User: Here are a YokE-like PH domain-containing protein from Ureibacillus, possibly just one domain of it, and a nanobody designed against it.

Target: MSLIAQHPYIKTERKVTRFEQFEIEHERIIYLYTDKVVTQYREFPIMDVMDFSYREIANQGGILYLHTLQGVYPYVVKSSPEAFITSYRAYFK

Starting nanobody: EVQLVESGGGLVQTGDSLRLSCAASGSISDVRFMAWFRQAPGKQRELVARVFKSGLILYADFAKVRFTISRDTAKQTVYLQMSSLRPEDTAVYYCAVGTSRGLYWGQGTQVTVSS

Structure prediction before any mutation:
Amino acid sequence: MSLIAQHPYIKTERKVTRFEQFEIEHERIIYLYTDKVVTQYREFPIMDVMDFSYREIANQGGILYLHTLQGVYPYVVKSSPEAFITSYRAYFK
Amino acid sequence: EVQLVESGGGLVQTGDSLRLSCAASGSISDVRFMAWFRQAPGKQRELVARVFKSGLILYADFAKVRFTISRDTAKQTVYLQMSSLRPEDTAVYYCAVGTSRGLYWGQGTQVTVSS
Repeated sequence: MSLIAQHPYIKTERKVTRFEQFEIEHERIIYLYTDKVVTQYREFPIMDVMDFSYREIANQGGILYLHTLQGVYPYVVKSSPEAFITSYRAYFK
Repeated sequence: EVQLVESGGGLVQTGDSLRLSCAASGSISDVRFMAWFRQAPGKQRELVARVFKSGLILYADFAKVRFTISRDTAKQTVYLQMSSLRPEDTAVYYCAVGTSRGLYWGQGTQVTVSS
């Protein structure tokens, strides 16, 4: 088991009171290992990981998509994950 | 526009061997891997084996010893050699091709292993 790459993503928590709603951003990291992908709440065996893709939405940021057998998981990123995706594709080529 | 056609399924007995084939038709660019999946009655579809463009192969634990994936790049064909078949291998076996645009699926071929 070896770490290949990592990239920061944003987890947004919405807080609701009777008078207002707040959003709090937490920085988390997605890790790519030789045998799995690890996020805050999930581990994906590499056997289940089909690909990653990226949709740029704003300057320097967007959505990183993890494509798995169970579905597609979105991760909001504030910087381009192209290096992360390149590392995945170079290792699993 | 891409079509995958599986063949080689059938009814066999415990202990038999069977070779599945999957041919890709149409224009396929940017192929990253070819794979076999299976789905037994009442269960979720699961990966059996995946072969990447480079020749790297990944097997599910249940397949490591008894199954062999291979490909013929010139014919855009992937094979699954299954040995020492058991009744629990009974499933519909699906071919898949992974590309930069997504995952394409075949129609499936039934494999039934009687005791």

How does the nanobody sit on the target?

Model: All structures and binding effects here are computed, not measured. Numbering runs sequentially along each chain, without an antibody scheme.

In CDR1, R32 forms a salt bridge with target D51, hydrogen-bonds to the backbone of target M50 and F92, and lies near the target's like-charged R89. In CDR2, R50 hydrogen-bonds to the backbone of target I46 and V49, F52 and L56 rest on target F92, and S54 hydrogen-bonds to the target's terminal K93. Nanobody L47 and L58 cover target M47, while F37, R50 and L103 meet target M50, and F37 and W105 meet target L69.

Each mutant is compared with the reference, the best design so far.

User: What does G98L do?

Model: It is predicted to improve binding. The CDR3 glycine has no steady contact, whereas leucine lies against D51 on a target strand. The added side chain probably fills empty space at the interface. This mutant becomes the reference.

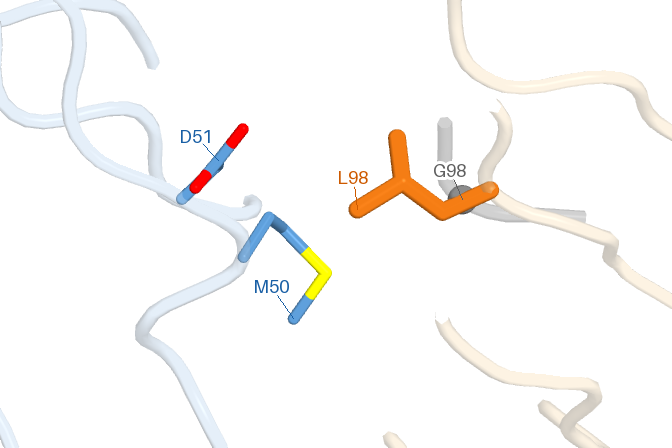
G98L near target M50 and D51, with the old side chain gray, the new one orange and target residues blue. The close-ups each come from a single predicted structure, whose polar contacts are dashed; only those that persist from model to model count as bonds in the text.

User: And F52I?

Model: This is predicted to impair binding severely. In the reference, F52 of CDR2 packs against target F92 and K93, but the mutant cannot be placed reliably. Isoleucine is also hydrophobic, so the ring's broad, flat shape is probably what matters.

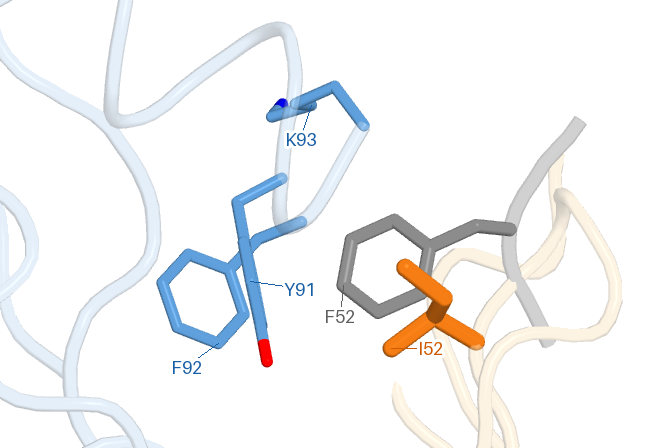
F52I beside target Y91, F92 and K93.

User: What about R50M with L98Y?

Model: The pair is predicted to destabilize the complex greatly, and its arrangement becomes uncertain. Nanobody R50 donates hydrogen bonds to the backbone of target I46, M47 and V49, which a methionine side chain cannot do. Tyrosine also puts more bulk where L98 meets target D51, so either mutation could contribute.

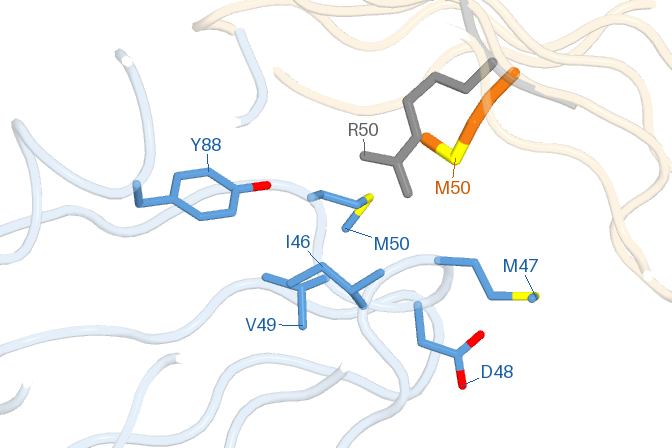
R50M with target I46, M47, D48, V49, M50 and Y88.

User: Suppose R50M comes with L58F.

Model: Binding is predicted to be much impaired, with no dependable pose. The arginine's hydrogen bonds are again given up, and a rigid ring replaces the CDR2 leucine on target M47. R50M is a suspect in both mutants, though neither isolates it.

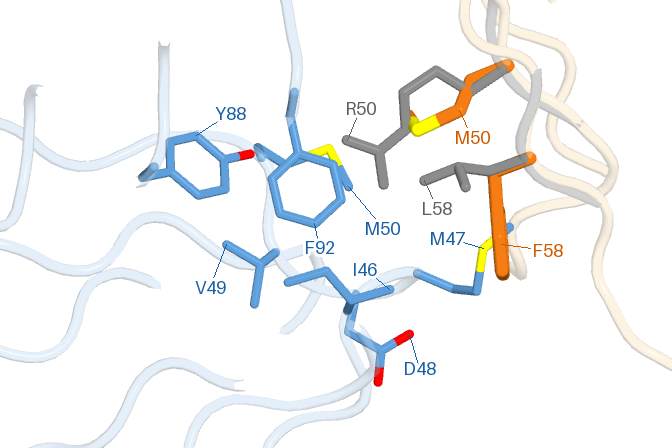
R50M and L58F laid onto the earlier design's pose, around target I46, M47, D48, V49, M50, Y88 and F92.

User: How do S54N and L98Q fare together?

Model: They are predicted to impair binding, and the docking is unresolved. In the reference, S54 sits against target K93 and hydrogen-bonds to its backbone, while L98 packs on target D51. Asparagine may crowd the CDR2 turn, or glutamine may pack less well than leucine.

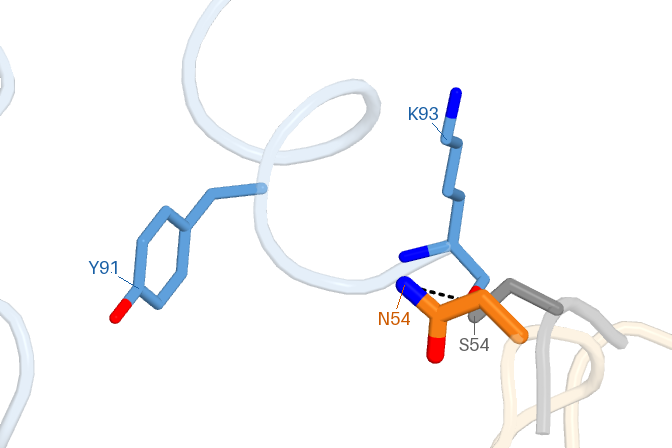
S54N next to target Y91 and K93.

User: What happens with F33H?

Model: It is predicted to destabilize the complex sharply. In the reference, this CDR1 phenylalanine lies on target M50, and with histidine no convincing pose emerges. A smaller, more polar ring is probably a poor partner for the greasy methionine.

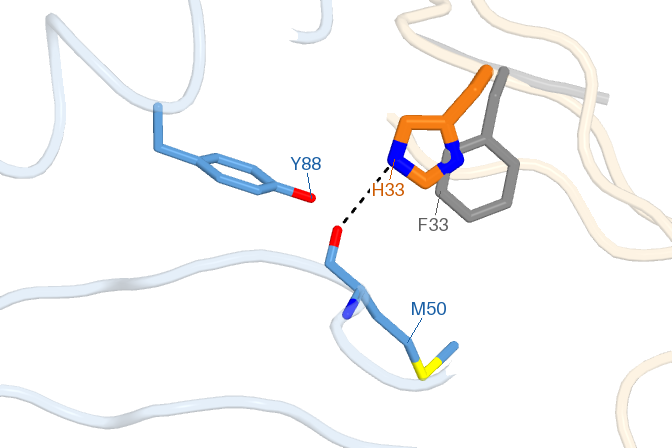
F33H near target M50 and Y88.

User: And R32Q?

Model: This mutation is predicted to impair binding heavily, leaving the nanobody's position in doubt. R32 pairs with target D51 and leans on target R89. Neutral glutamine removes a possible repulsion from R89 but cannot make the salt bridge, which suggests that the bridge matters more.

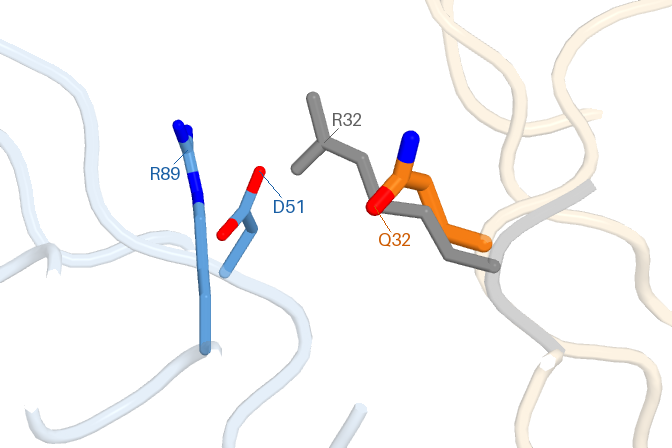
R32Q with target D51 and R89.

User: What does R50Y do alone?

Model: It is predicted to destabilize the complex severely, and no trustworthy pose remains. Arginine's flexible chain brings several hydrogen-bond donors to the backbone of target I46, M47 and V49. Tyrosine has one hydroxyl on a stiff ring and probably cannot reproduce that geometry.

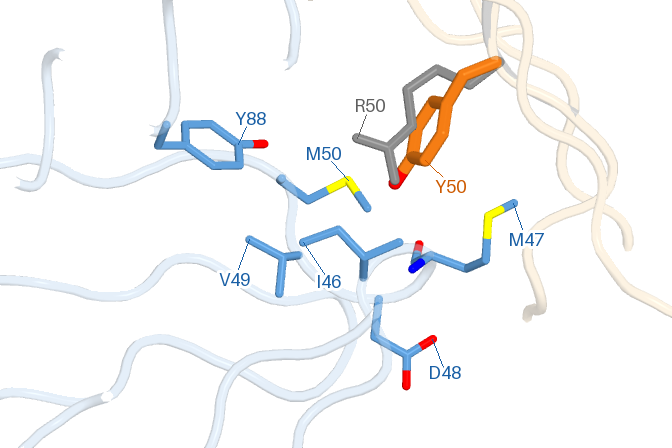
R50Y laid onto the earlier design's pose, by target I46, M47, D48, V49, M50 and Y88.

User: Take F52L, S54D and L56Y together.

Model: The trio is predicted to impair binding greatly. In the reference, these CDR2 residues hold target F92 and K93, but the mutant has no clear placement. Losing the ring at 52 echoes F52I, although the new charge at 54 or the bulk at 56 could also be responsible.

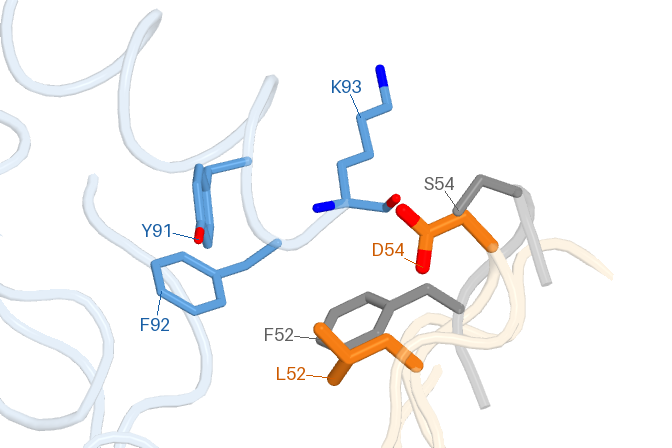
F52L and S54D beside target Y91, F92 and K93.

User: What about R50D, L58F and Y59L?

Model: The complex is predicted to be strongly destabilized, with no reliable structure. Aspartate is short and negative, poorly suited to the target backbone oxygens that R50 reaches. L58's packing and Y59's faint touch on target M47 are altered too, so the effects cannot be separated.

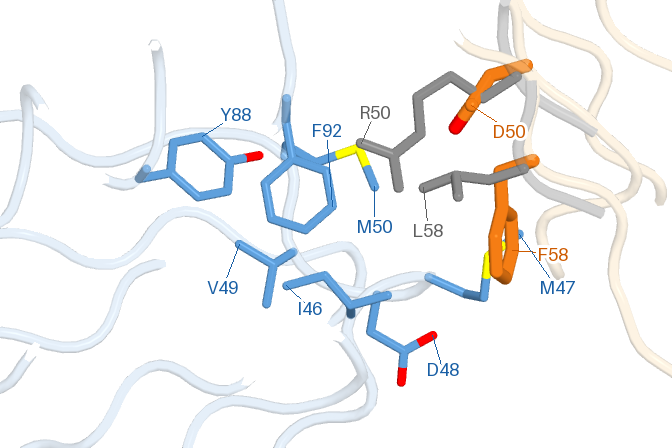
R50D and L58F laid onto the earlier design's pose, among target I46, M47, D48, V49, M50, Y88 and F92.

User: What does L103M do?

Model: It is predicted to stabilize the complex. In the reference, this CDR3 leucine no longer has a steady contact, while methionine just brushes target M50. Its longer, flexible chain may reach better, though so light a touch is only a partial explanation. L103M joins G98L in the reference.

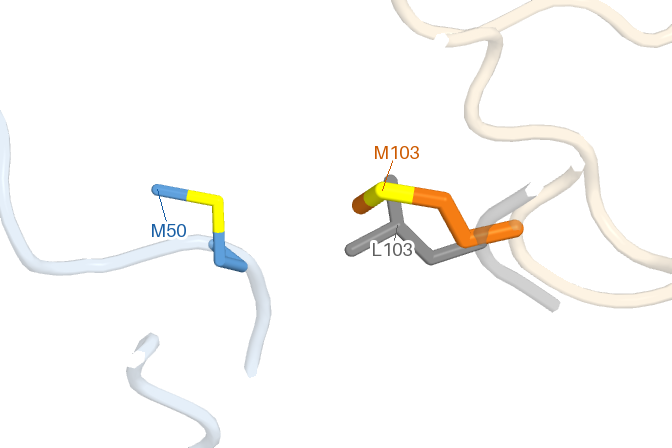
L103M near target M50.

User: And L56D?

Model: It is predicted to impair binding drastically. L56 in CDR2 rests on target F92, and the aspartate mutant finds no credible pose. A carboxylate beside that ring would likely give up both hydrophobic packing and some of its own hydration.

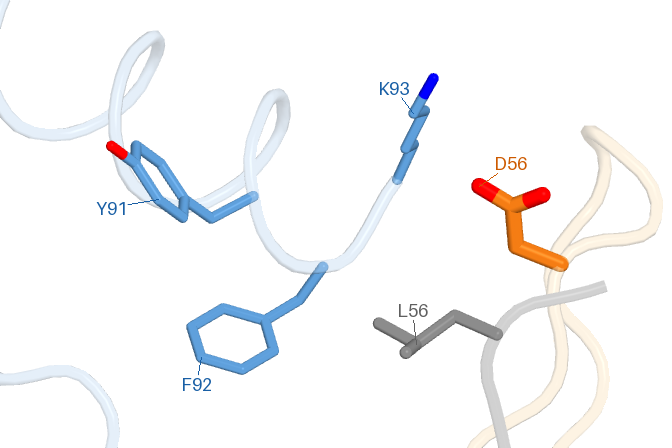
L56D with target Y91, F92 and K93.

User: How about I28L, S54G and R101G?

Model: Together they are predicted to improve binding greatly. Neither position 28 in CDR1 nor 101 in CDR3 contacts the target steadily, before or after. G54 gives up serine's hydrogen bonds and only grazes target K93, but L56 gains a backbone-to-backbone hydrogen bond with K93, and M103 now packs against target M50.

Glycine may let CDR2 settle differently, though no single mutation can take the credit. All three enter the reference.

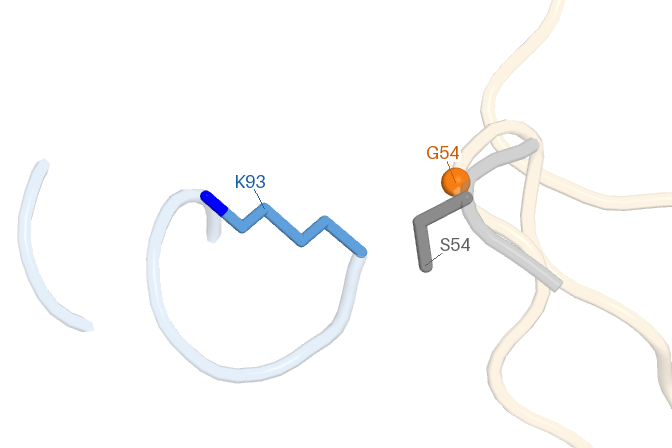
S54G beside target K93.

User: What follows from L58S with Y59E?

Model: They are predicted to destabilize the complex badly, and the pose becomes doubtful. In the reference, L58 covers target M47 and Y59 lightly touches it. Serine may be too small to keep that cover, or replacing tyrosine with charged glutamate may unsettle this end of CDR2.

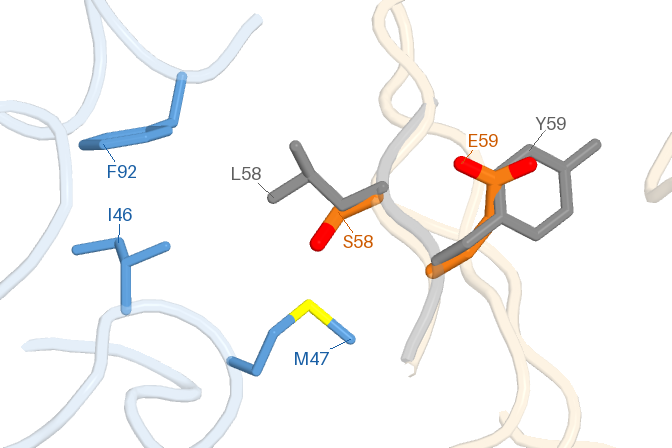
L58S and Y59E laid onto the earlier design's pose, near target I46, M47 and F92.

User: And L98K with G101D?

Model: Binding is predicted to stay about the same. K98 packs on target D51 as leucine does and adds a salt bridge, while position 101 still has no steady contact. The cost of partly burying lysine may cancel the bridge, or D101 may offset it. The reference keeps L98 and G101.

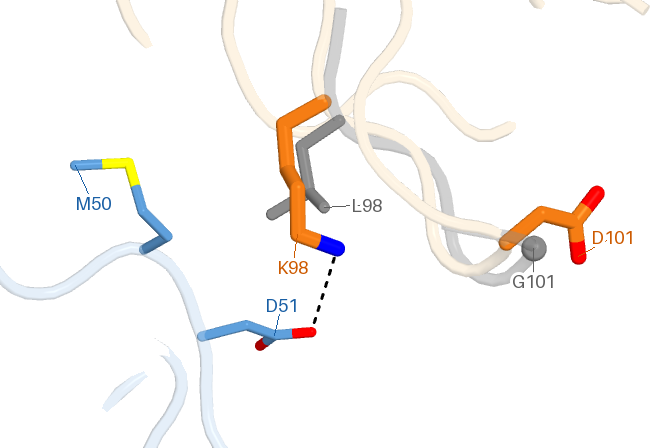
L98K and G101D with target M50 and D51.

User: What about K53S and L58N?

Model: This pair is predicted to stabilize the complex. In CDR2, K53 has no steady contact, whereas S53 skims target K93, and N58 packs on target M47 as leucine does. In the framework, F37 gains packing on target M50 and Q44 a hydrogen bond to target Q70.

Removing a positive charge near K93 may help, and asparagine is close to leucine in shape, but their shares are unknown. Both are carried into the reference.

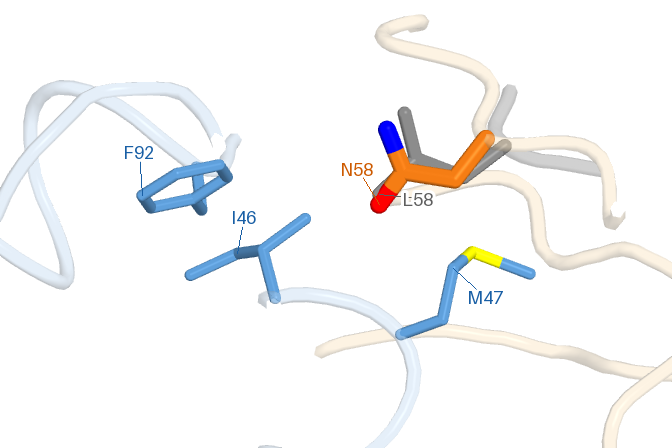
L58N near target I46, M47 and F92.

User: How do F52L, L56Y and L98M fare?

Model: They are predicted to impair binding severely, with no settled docking. The mutations alter the F52 and L56 contacts with target F92 and K93, and the L98 contact with target D51. The result fits a need for the ring at 52 without isolating it.

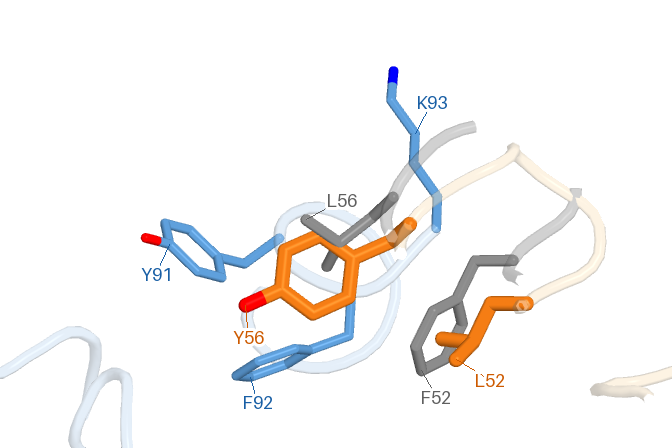
L56Y and F52L by target Y91, F92 and K93.

User: What about R32L, R50K and G54P?

Model: The complex is predicted to be greatly destabilized, and its geometry is unclear. Leucine cannot keep R32's salt bridge with target D51. Lysine retains R50's charge but has fewer donors for the backbone of target I46 and V49, and proline constrains the turn beside target K93. Any of these could contribute.

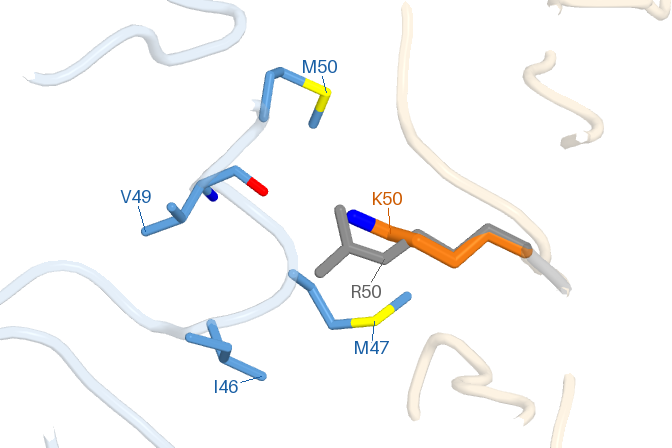
R50K laid onto the earlier design's pose, with target I46, M47, V49 and M50.

User: And R50L with Y59V?

Model: These are predicted to impair binding heavily, leaving no believable pose. Leucine's side chain cannot hydrogen-bond to target I46 and V49, and valine replaces the tyrosine that grazes target M47. Losing R50 is a plausible cause, though Y59V is never tested alone.

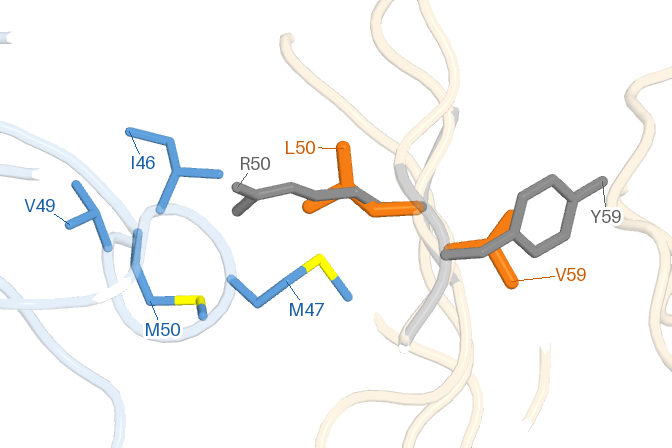
R50L and Y59V laid onto the earlier design's pose, around target I46, M47, V49 and M50.

User: Which design is best overall?

Model: It is the reference carrying I28L, K53S, S54G, L58N, G98L, R101G and L103M. It is predicted to bind far better than the starting nanobody, and its interface is modelled with confidence.

Final nanobody: EVQLVESGGGLVQTGDSLRLSCAASGSLSDVRFMAWFRQAPGKQRELVARVFSGGLINYADFAKVRFTISRDTAKQTVYLQMSSLRPEDTAVYYCAVLTSGGMYWGQGTQVTVSS

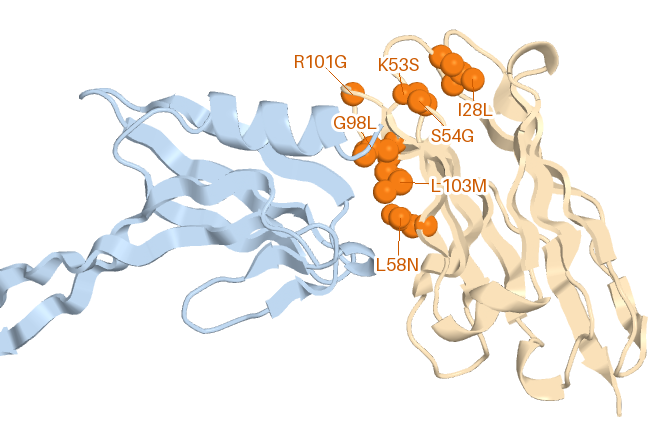
The whole final complex, with the target pale blue, the nanobody pale orange and side chains that differ from the start as orange spheres.

User: What does this target want from a binder?

Model: The predictions favor two arginines, R32 to pair with target D51 and R50 to hydrogen-bond to the backbone of target I46 and V49. Around them, they favor nonpolar packing: F52 and L56 on target F92, F33 and M103 near target M50, and L98 against target D51. The framework contributes throughout, with F37, L47 and W105 covering target M50, M47 and L69.

Beside target K93, small residues at 53 and 54 appear suitable, as does leucine or asparagine at 58 on target M47, though that evidence comes from combined mutations. An extra salt bridge from position 98 brings no evident gain in the one mutant that has it.

The clearest things to avoid, each predicted to impair binding greatly on its own, are a neutral glutamine at 32, a polar histidine at 33, tyrosine at 50, isoleucine in place of the ring at 52 and aspartate at 56. Every mutant that replaces R50 or F52 fares much worse, so the predictions favor keeping both and refining the loop positions around them.